Interviewer: How does a small helical protein grip a surface where greasy side chains lie among arginines and lysines? That is the problem posed by this excisionase family DNA-binding protein from Intestinibacter bartlettii.

The target sequence is MATETEKFIIRNIAQADLINSILERIDLPEIIQKFRTNDEFKARDYMTVKEFSKYLNCSEAYVRSLIQYGRKNNSFYVAKVGREYRIDRISYDKWVAAGGEF

The starting binder, 86 residues long, is QNILEEKMEAAFILINLLDALKTMSDEDRNELKEAYENGEIEYEGSPLLRELQRLSVELIIASGKGKAPKKATDKFIEIFFKIMNQ

Predicted starting complex, target first:
Amino acid sequence: MATETEKFIIRNIAQADLINSILERIDLPEIIQKFRTNDEFKARDYMTVKEFSKYLNCSEAYVRSLIQYGRKNNSFYVAKVGREYRIDRISYDKWVAAGGEF
Amino acid sequence: QNILEEKMEAAFILINLLDALKTMSDEDRNELKEAYENGEIEYEGSPLLRELQRLSVELIIASGKGKAPKKATDKFIEIFFKIMNQ
């Protein structure tokens, strides 16, 4: 039976091997830089429906209706990640500041 | 757009995997393992994103057992690039 120290060492070797295997084949700095320098991503603050409902102090149902409106009218940016929506708070706040009404 | 969102989420999955491999506690990893074995993890997104998430969980669990499974690692990287090259 391996001692706790031996188990710790074996686990750390496996973790390092996995990290190294991934980083040898994926240029992580390049991917991060691409997203950081993309002005569209840099200027966005994506929130879930739940987070946005807390931000606006309203129901999630209201947020879902707002999302349908904003997508239909191109009023503010809404990303869809799988089955979930991500609302760009910054674009929403800009739309409201410009006099946008739901 | 869905493609850009999918690429961004794939990047988050990769970053979270690398962070978990470095910093996840034994307690949190065991909770993840139990949830995985009990079928309690809900994966989100496109079919490719869901498989990428599942593979990340598999790799985290394997690392806790002192394993670095090549086949699962290769598949994770394959799917990652499939998403990123869309």
């Amino acid at each position: 039976m391996a001692t706790e120290t031996e188990k710790f060492i074996i686990r750390n070797i496996a973790q390092a091997d996995l990290i190294n295997s991934i980083l040898e084949r994926i240029d992580l700095p390049e991917i991060i830089q691409k997203f950081r320098t993309n002005d569209e991503f840099k200027a966005r603050d994506y929130m879930t429906v739940k987070e946005f409902s807390k931000y606006l102090n309203c129901s999630e149902a209201y947020v879902r209706s707002l999302i349908q409106y904003g997508r239909k009218n191109n009023s503010f940016y809404v990303a869809k990640v799988g089955r979930e929506y991500r609302i760009d708070r910054i674009s929403y706040d800009k739309w409201v500041a410009a006099g946008g009404e739901f | 757009q869905n493609i850009l969102e999918e690429k961004m989420e794939a990047a988050f999955i990769l970053i979270n995997l690398l962070d978990a491999l470095k910093t996840m506690s034994d307690e949190d990893r065991n909770e993840l393992k139990e949830a995985y074995e009990n079928g309690e993890i809900e994966y989100e997104g496109s079919p490719l994103l869901r498989e990428l998430q599942r593979l990340s969980v598999e790799l985290i669990i394997a690392s806790g057992k002192g394993k670095a499974p090549k086949k699962a690692t290769d598949k994770f990287i394959e799917i990652f690039f499939k998403i990123m090259n869309q």

Designer: It has to bury the greasy parts while accommodating the charges. All structures and outcomes here come from comparing computer predictions, not from measurement.

Interviewer: Binder E5 grazes target Y77 and K80, L18 rests against target I19 and I22, and K67 skims target A14 and L18. Is E5Q+L18V+K67M a gain or a loss for binding?

Designer: A predicted wash, so the start stays. Q5 settles against target Y77, V18 only brushes target I19 and L23, and M67 remains peripheral. Small gains and losses may cancel.

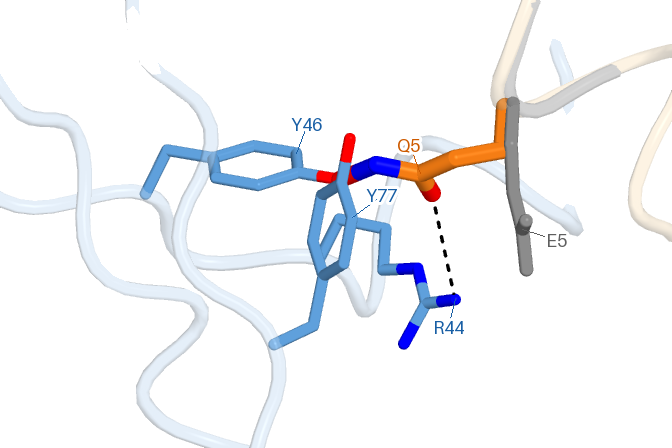
E5Q near target R44, Y46 and Y77, with the old side chain gray, the new one orange and target residues blue. Here and below, any dashes link polar atoms that lie close in one sampled model; some don't hold up in repeat predictions, and the text doesn't count them.

Interviewer: Binder M8, in helix 1, lies against target F35 and F41. Is M8W deleterious?

Designer: It is predicted to be neutral, and is not kept. Tryptophan also reaches target R44 and Y46 and hydrogen-bonds to F41's backbone, but binder M84 loses target F35, perhaps offsetting that.

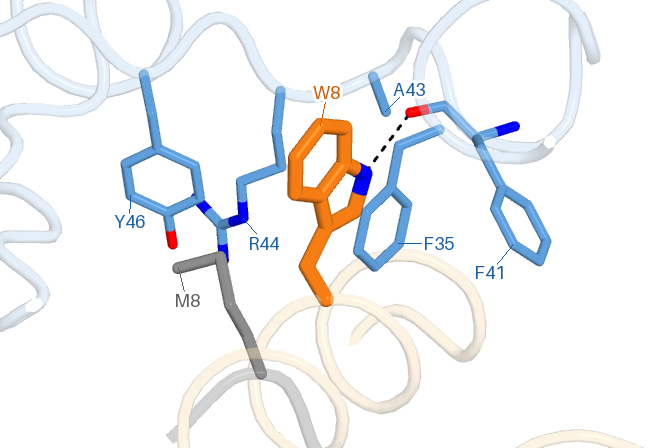
M8W with target F35, F41, R44 and Y46.

Interviewer: Binder L21 contacts target L18 and I19, G64 grazes target R11, and F80 covers target I26 and I31. How does L21H+G64E+F80W affect the bound state?

Designer: The modelled complex is greatly destabilised, with no reliable placement. Polar histidine may suit that greasy patch poorly, but any of the three could be responsible.

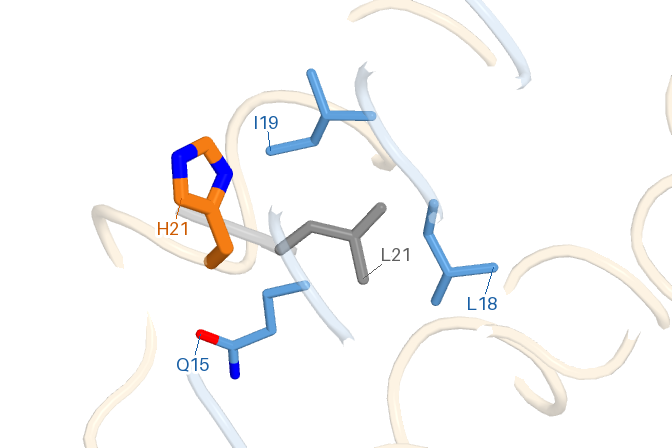
L21H near target Q15, L18 and I19.

Interviewer: Take binder E5 alone, with its faint contacts to target Y77 and K80. Is E5M a gain or a loss?

Designer: A predicted gain, making this the best design so far. M5 leans against target E40, and binder E9 gains a salt bridge to target R44. Removing a negative charge near E40 may help.

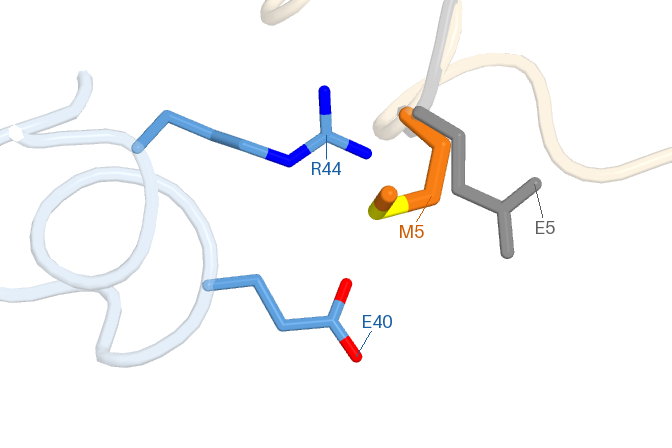
E5M with target E40 and R44.

Interviewer: Binder L4 touches target F35, L14 meets target I26 and L28, and D74 pairs with target R25. Is L4I+L14A+D74H deleterious?

Designer: Yes, severely, in the prediction. I4 shifts to target E40, A14 retains only target L28, and H74 has no steady partner. Reduced burial and the lost salt bridge probably both contribute.

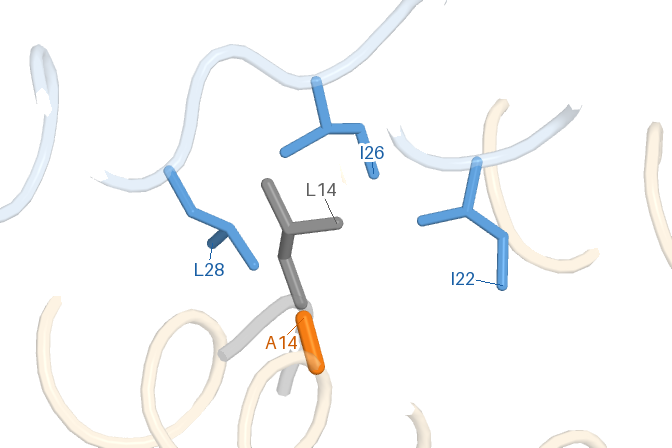
L14A with target I22, I26 and L28.

Interviewer: Binder K7 lies against target F35 near the like-charged K34, E9 pairs with target R44, and loop residue P69 skims target L18. What does K7M+E9T+P69F do to the bound state?

Designer: It is predicted to be much less stable, and its arrangement is uncertain. Losing the acid or the proline's rigidity might outweigh any relief of repulsion.

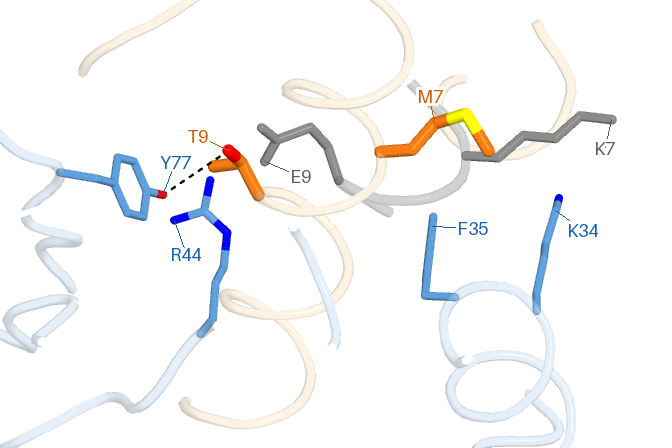
K7M and E9T with target K34, F35 and R44.

Interviewer: Binder L18 nestles against target I19 and I22. Is L18N a gain or a loss?

Designer: A large predicted loss, with no convincing complex. Asparagine is close to leucine in size, but its amide needs hydrogen-bond partners that isoleucine side chains cannot supply. Valine was tolerated in the earlier combination, so hydrophobic character seems to be what matters.

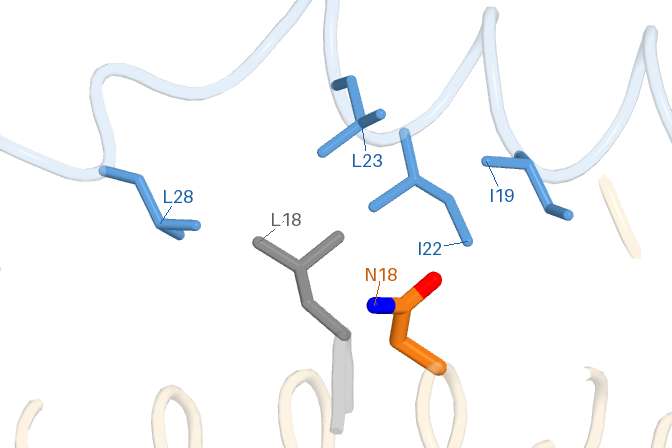
L18N with target I19, I22, L23 and L28.

Interviewer: Besides that leucine, binder L17 grazes target I22, and S63 skims target R11, A14, Q15 and L18. Is L17E+L18P+S63A deleterious?

Designer: Yes, strongly; the prediction finds no dependable fit. Proline could disrupt helix 1, and glutamate brings charge to a greasy patch, though their effects cannot be separated.

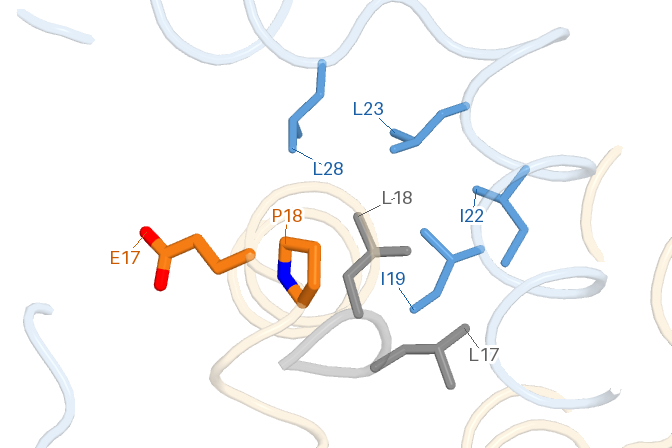
L18P and L17E near target I19, I22, L23 and L28.

Interviewer: Binder F12 rests against target F41 and R44. How does F12Y affect the bound state?

Designer: Its computed stability is about the same, so the E5M design stays. Tyrosine adds contact with target Y46 and hydrogen bonds to the backbone of target E40 and F41. These may only repay the cost of taking its hydroxyl out of water.

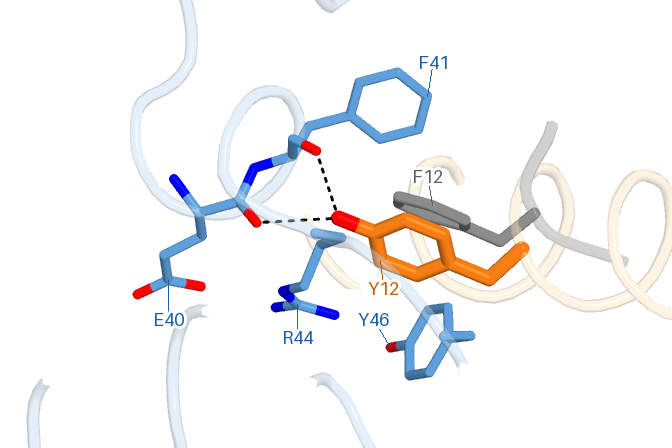
F12Y with target E40, F41, R44 and Y46.

Interviewer: Binder R29 sits near the like-charged target R11, and F80 covers target I26 and I31. Is R29Q+F80Y a gain or a loss?

Designer: A predicted loss. Q29 brushes target Q15 and Y80 keeps the same partners, but binder E9 loses its salt bridge, while L4 and M5 lose contacts. The binder may be shifting as a whole.

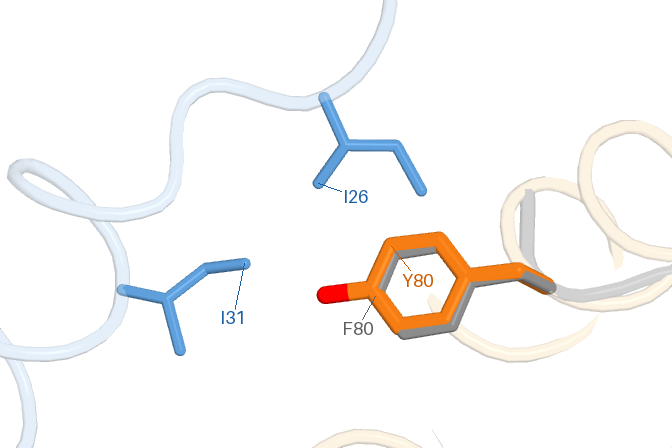
F80Y with target I26 and I31.

Interviewer: With binder L21 against target L18 and I19, and R29 near target R11, is L21R+R29K deleterious?

Designer: Yes, heavily; the modelled binder finds no trustworthy position. Lysine preserves the charge at 29, so the likelier cause is arginine pressed into a hydrophobic patch.

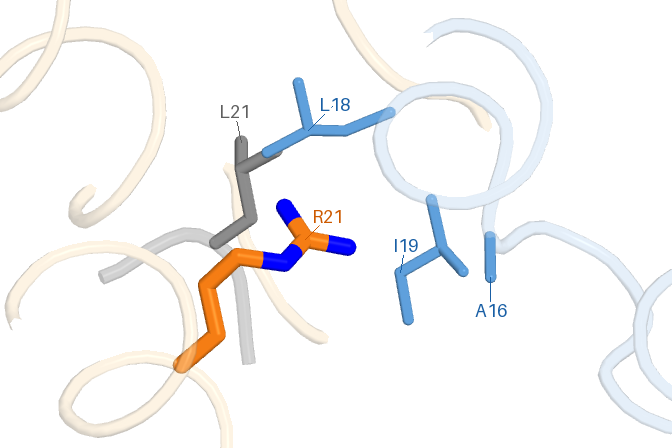
L21R with target A16, L18 and I19.

Interviewer: Binder D26 pairs with target R11, D28 sits near the like-charged target E84, and E44 has no steady partner. What does D26Y+D28K+E44L do to the bound state?

Designer: It is predicted to be destabilised. Y26 lies along target R11 and hydrogen-bonds to target Q15, while K28 and L44 find no lasting contact. The salt bridge to R11 disappears, as does binder D19's to target R86, plausibly explaining the decline.

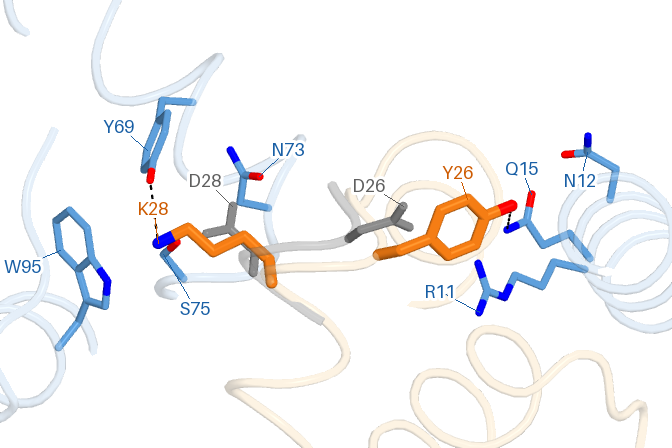
D28K and D26Y near target R11, N12, Q15 and Y69.

Interviewer: Binder M5 touches target E40, and F12 meets target F41 and R44. Is M5E+F12Y a gain or a loss?

Designer: A predicted gain, and now the best design so far. The restored E5 has no steady partner. Y12 lies against target R44 and Y46 and hydrogen-bonds to R44's backbone, while binder N16 bonds to target R86 and binder E42 to target K80's backbone. Tyrosine was neutral alongside M5, so the positions appear coupled; releasing target E40 may let the helix settle differently.

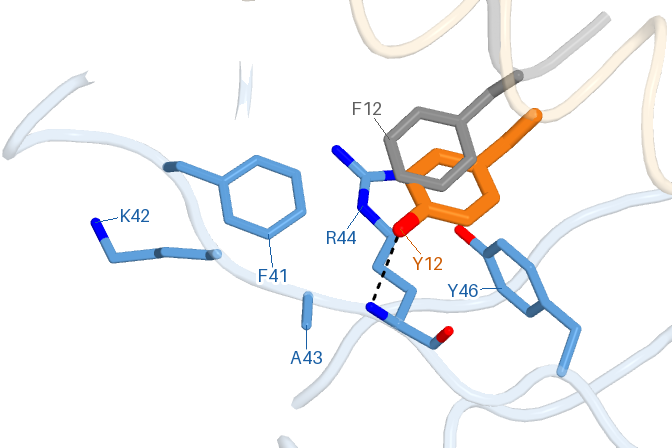
F12Y with target F41, R44 and Y46.

Interviewer: Binder I77, in helix 4, contacts target R25 and I26. Is I77L deleterious?

Designer: Yes, the predicted penalty is large. Leucine keeps target R25 but trades I26 for I22. Binder L14 and I15 lose target L28, and Y12 loses its hydrogen bond. Merely moving a side-chain branch seems to unseat the neighbouring helix.

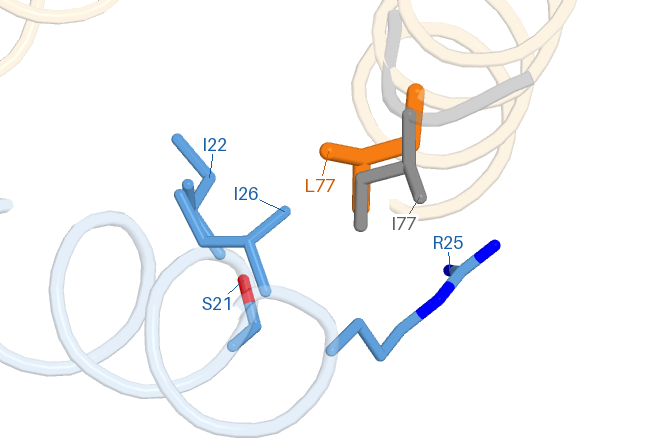
I77L with target I22, R25 and I26.

Interviewer: Binder Y12 holds target R44 and Y46, M24 grazes target V81, and P69 skims target L18. How does Y12W+M24L+P69R affect the bound state?

Designer: The computed complex is far less stable. W12 contacts target F41, R44 and Y46 without the hydrogen bond, and L24 has no steady partner. R69 gains a salt bridge to target D17 and a bond to target A14's backbone, but binder I15 and N16 lose contacts. The new pairings apparently cannot make up for helix 1's altered fit.

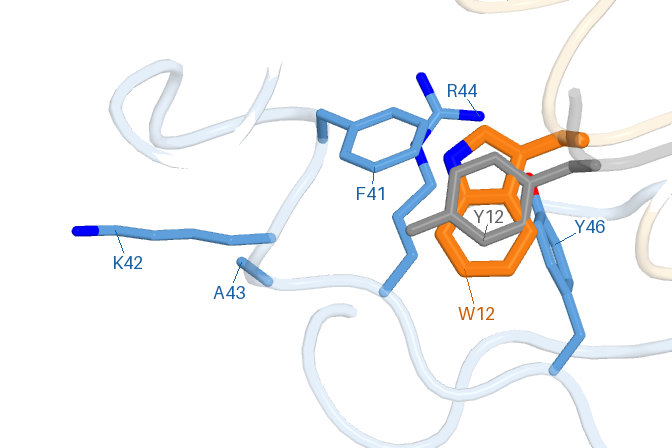
Y12W with target F41, R44 and Y46.

Interviewer: Binder D19 pairs with target R86, E42 bonds to target K80's backbone, and A68 touches target L18. Is D19S+E42M+A68V a gain or a loss?

Designer: A large predicted loss. S19 and M42 disengage, V68 moves to target A14, and binder E9 and Y12 both release target R44. Removing acids from beside this basic surface is a plausible cause, though valine's bulk could also matter.

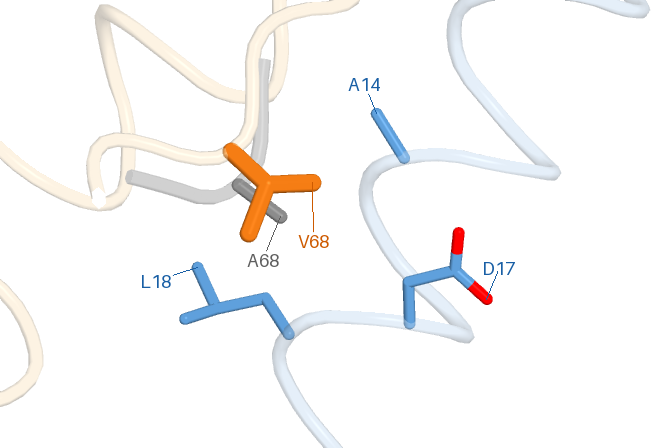
A68V with target A14, D17 and L18.

Interviewer: Binder L4 contacts target F35 and E40, L17 grazes target I22, and S63 skims target R11, A14, Q15 and L18. Is L4M+L17A+S63A deleterious?

Designer: No, it is predicted to be advantageous, and becomes the best design so far. M4 meets target F35 and N38, A17 leaves the interface, and A63 keeps its light contacts. Binder N16 now lies against target Y46 and R86, and I77 reaches target I22. Flexible methionine and helix-favouring alanines may improve the seating, but no single mutation can be credited.

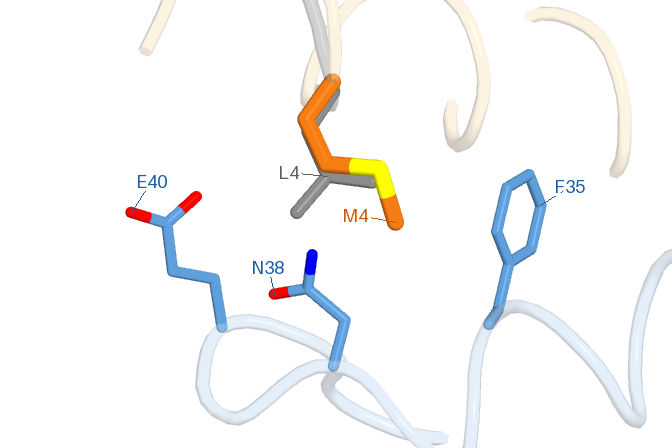
L4M with target F35, N38 and E40.

Interviewer: Binder F80 still covers target I26 and I31. What does F80Y alone do to the bound state?

Designer: It is predicted to be destabilised. Tyrosine keeps both partners, but binder L14 loses target L28 and binder L18 loses target L23. The hydroxyl probably fits poorly on this greasy surface, consistent with the earlier loss from R29Q+F80Y.

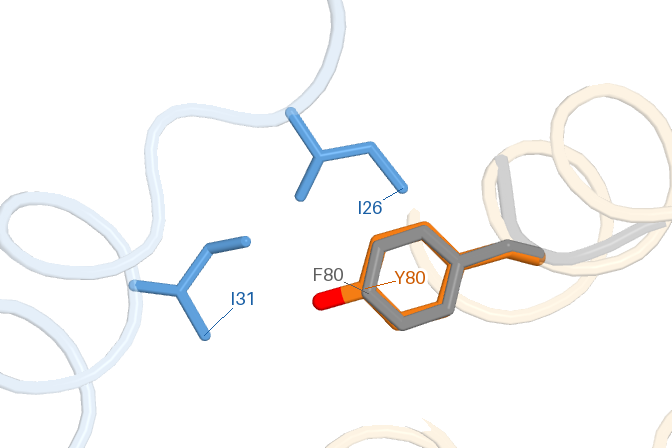
F80Y with target I26 and I31.

Interviewer: Which design comes out best overall?

Designer: The one carrying L4M+F12Y+L17A+S63A, with E5 restored. Its predicted binding is far better than the start's, and its modelled interface is confident.

Its sequence is QNIMEEKMEAAYILINALDALKTMSDEDRNELKEAYENGEIEYEGSPLLRELQRLSVELIIAAGKGKAPKKATDKFIEIFFKIMNQ

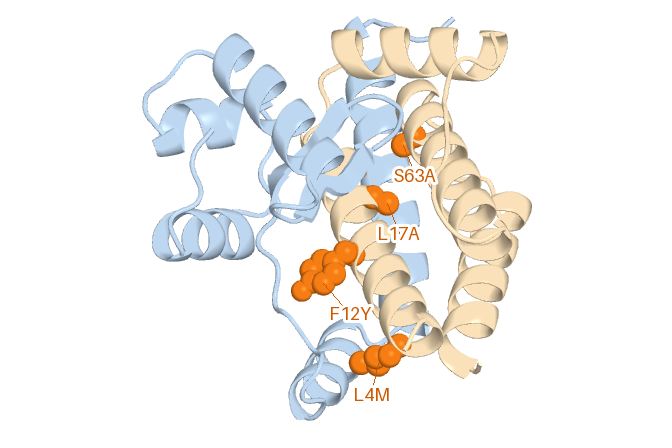
The whole final complex, target pale blue and binder pale orange, with side chains that differ from the start as orange spheres.

Interviewer: What does this target want from a binder?

Designer: The predictions favour a closely fitted hydrophobic core. Binder L14, I15, L18 and L21 cover the target's leucines and isoleucines from L18 to L28, supported by isoleucine at 77 and phenylalanine at 80. Binder M4, M8 and M84 gather around target F35.

At the rim, they favour binder acids facing target arginines: E9 with R44, D19 with R86, D26 with R11 and D74 with R25, although these were only altered in combinations. Tyrosine at binder position 12, alongside E5, supplies both a ring and a hydrogen bond to the target's backbone.

The things to avoid are polar or charged groups in the core, proline within helix 1, and even modest changes of shape at binder position 77. An extra contact is worth little in these predictions if it costs others elsewhere.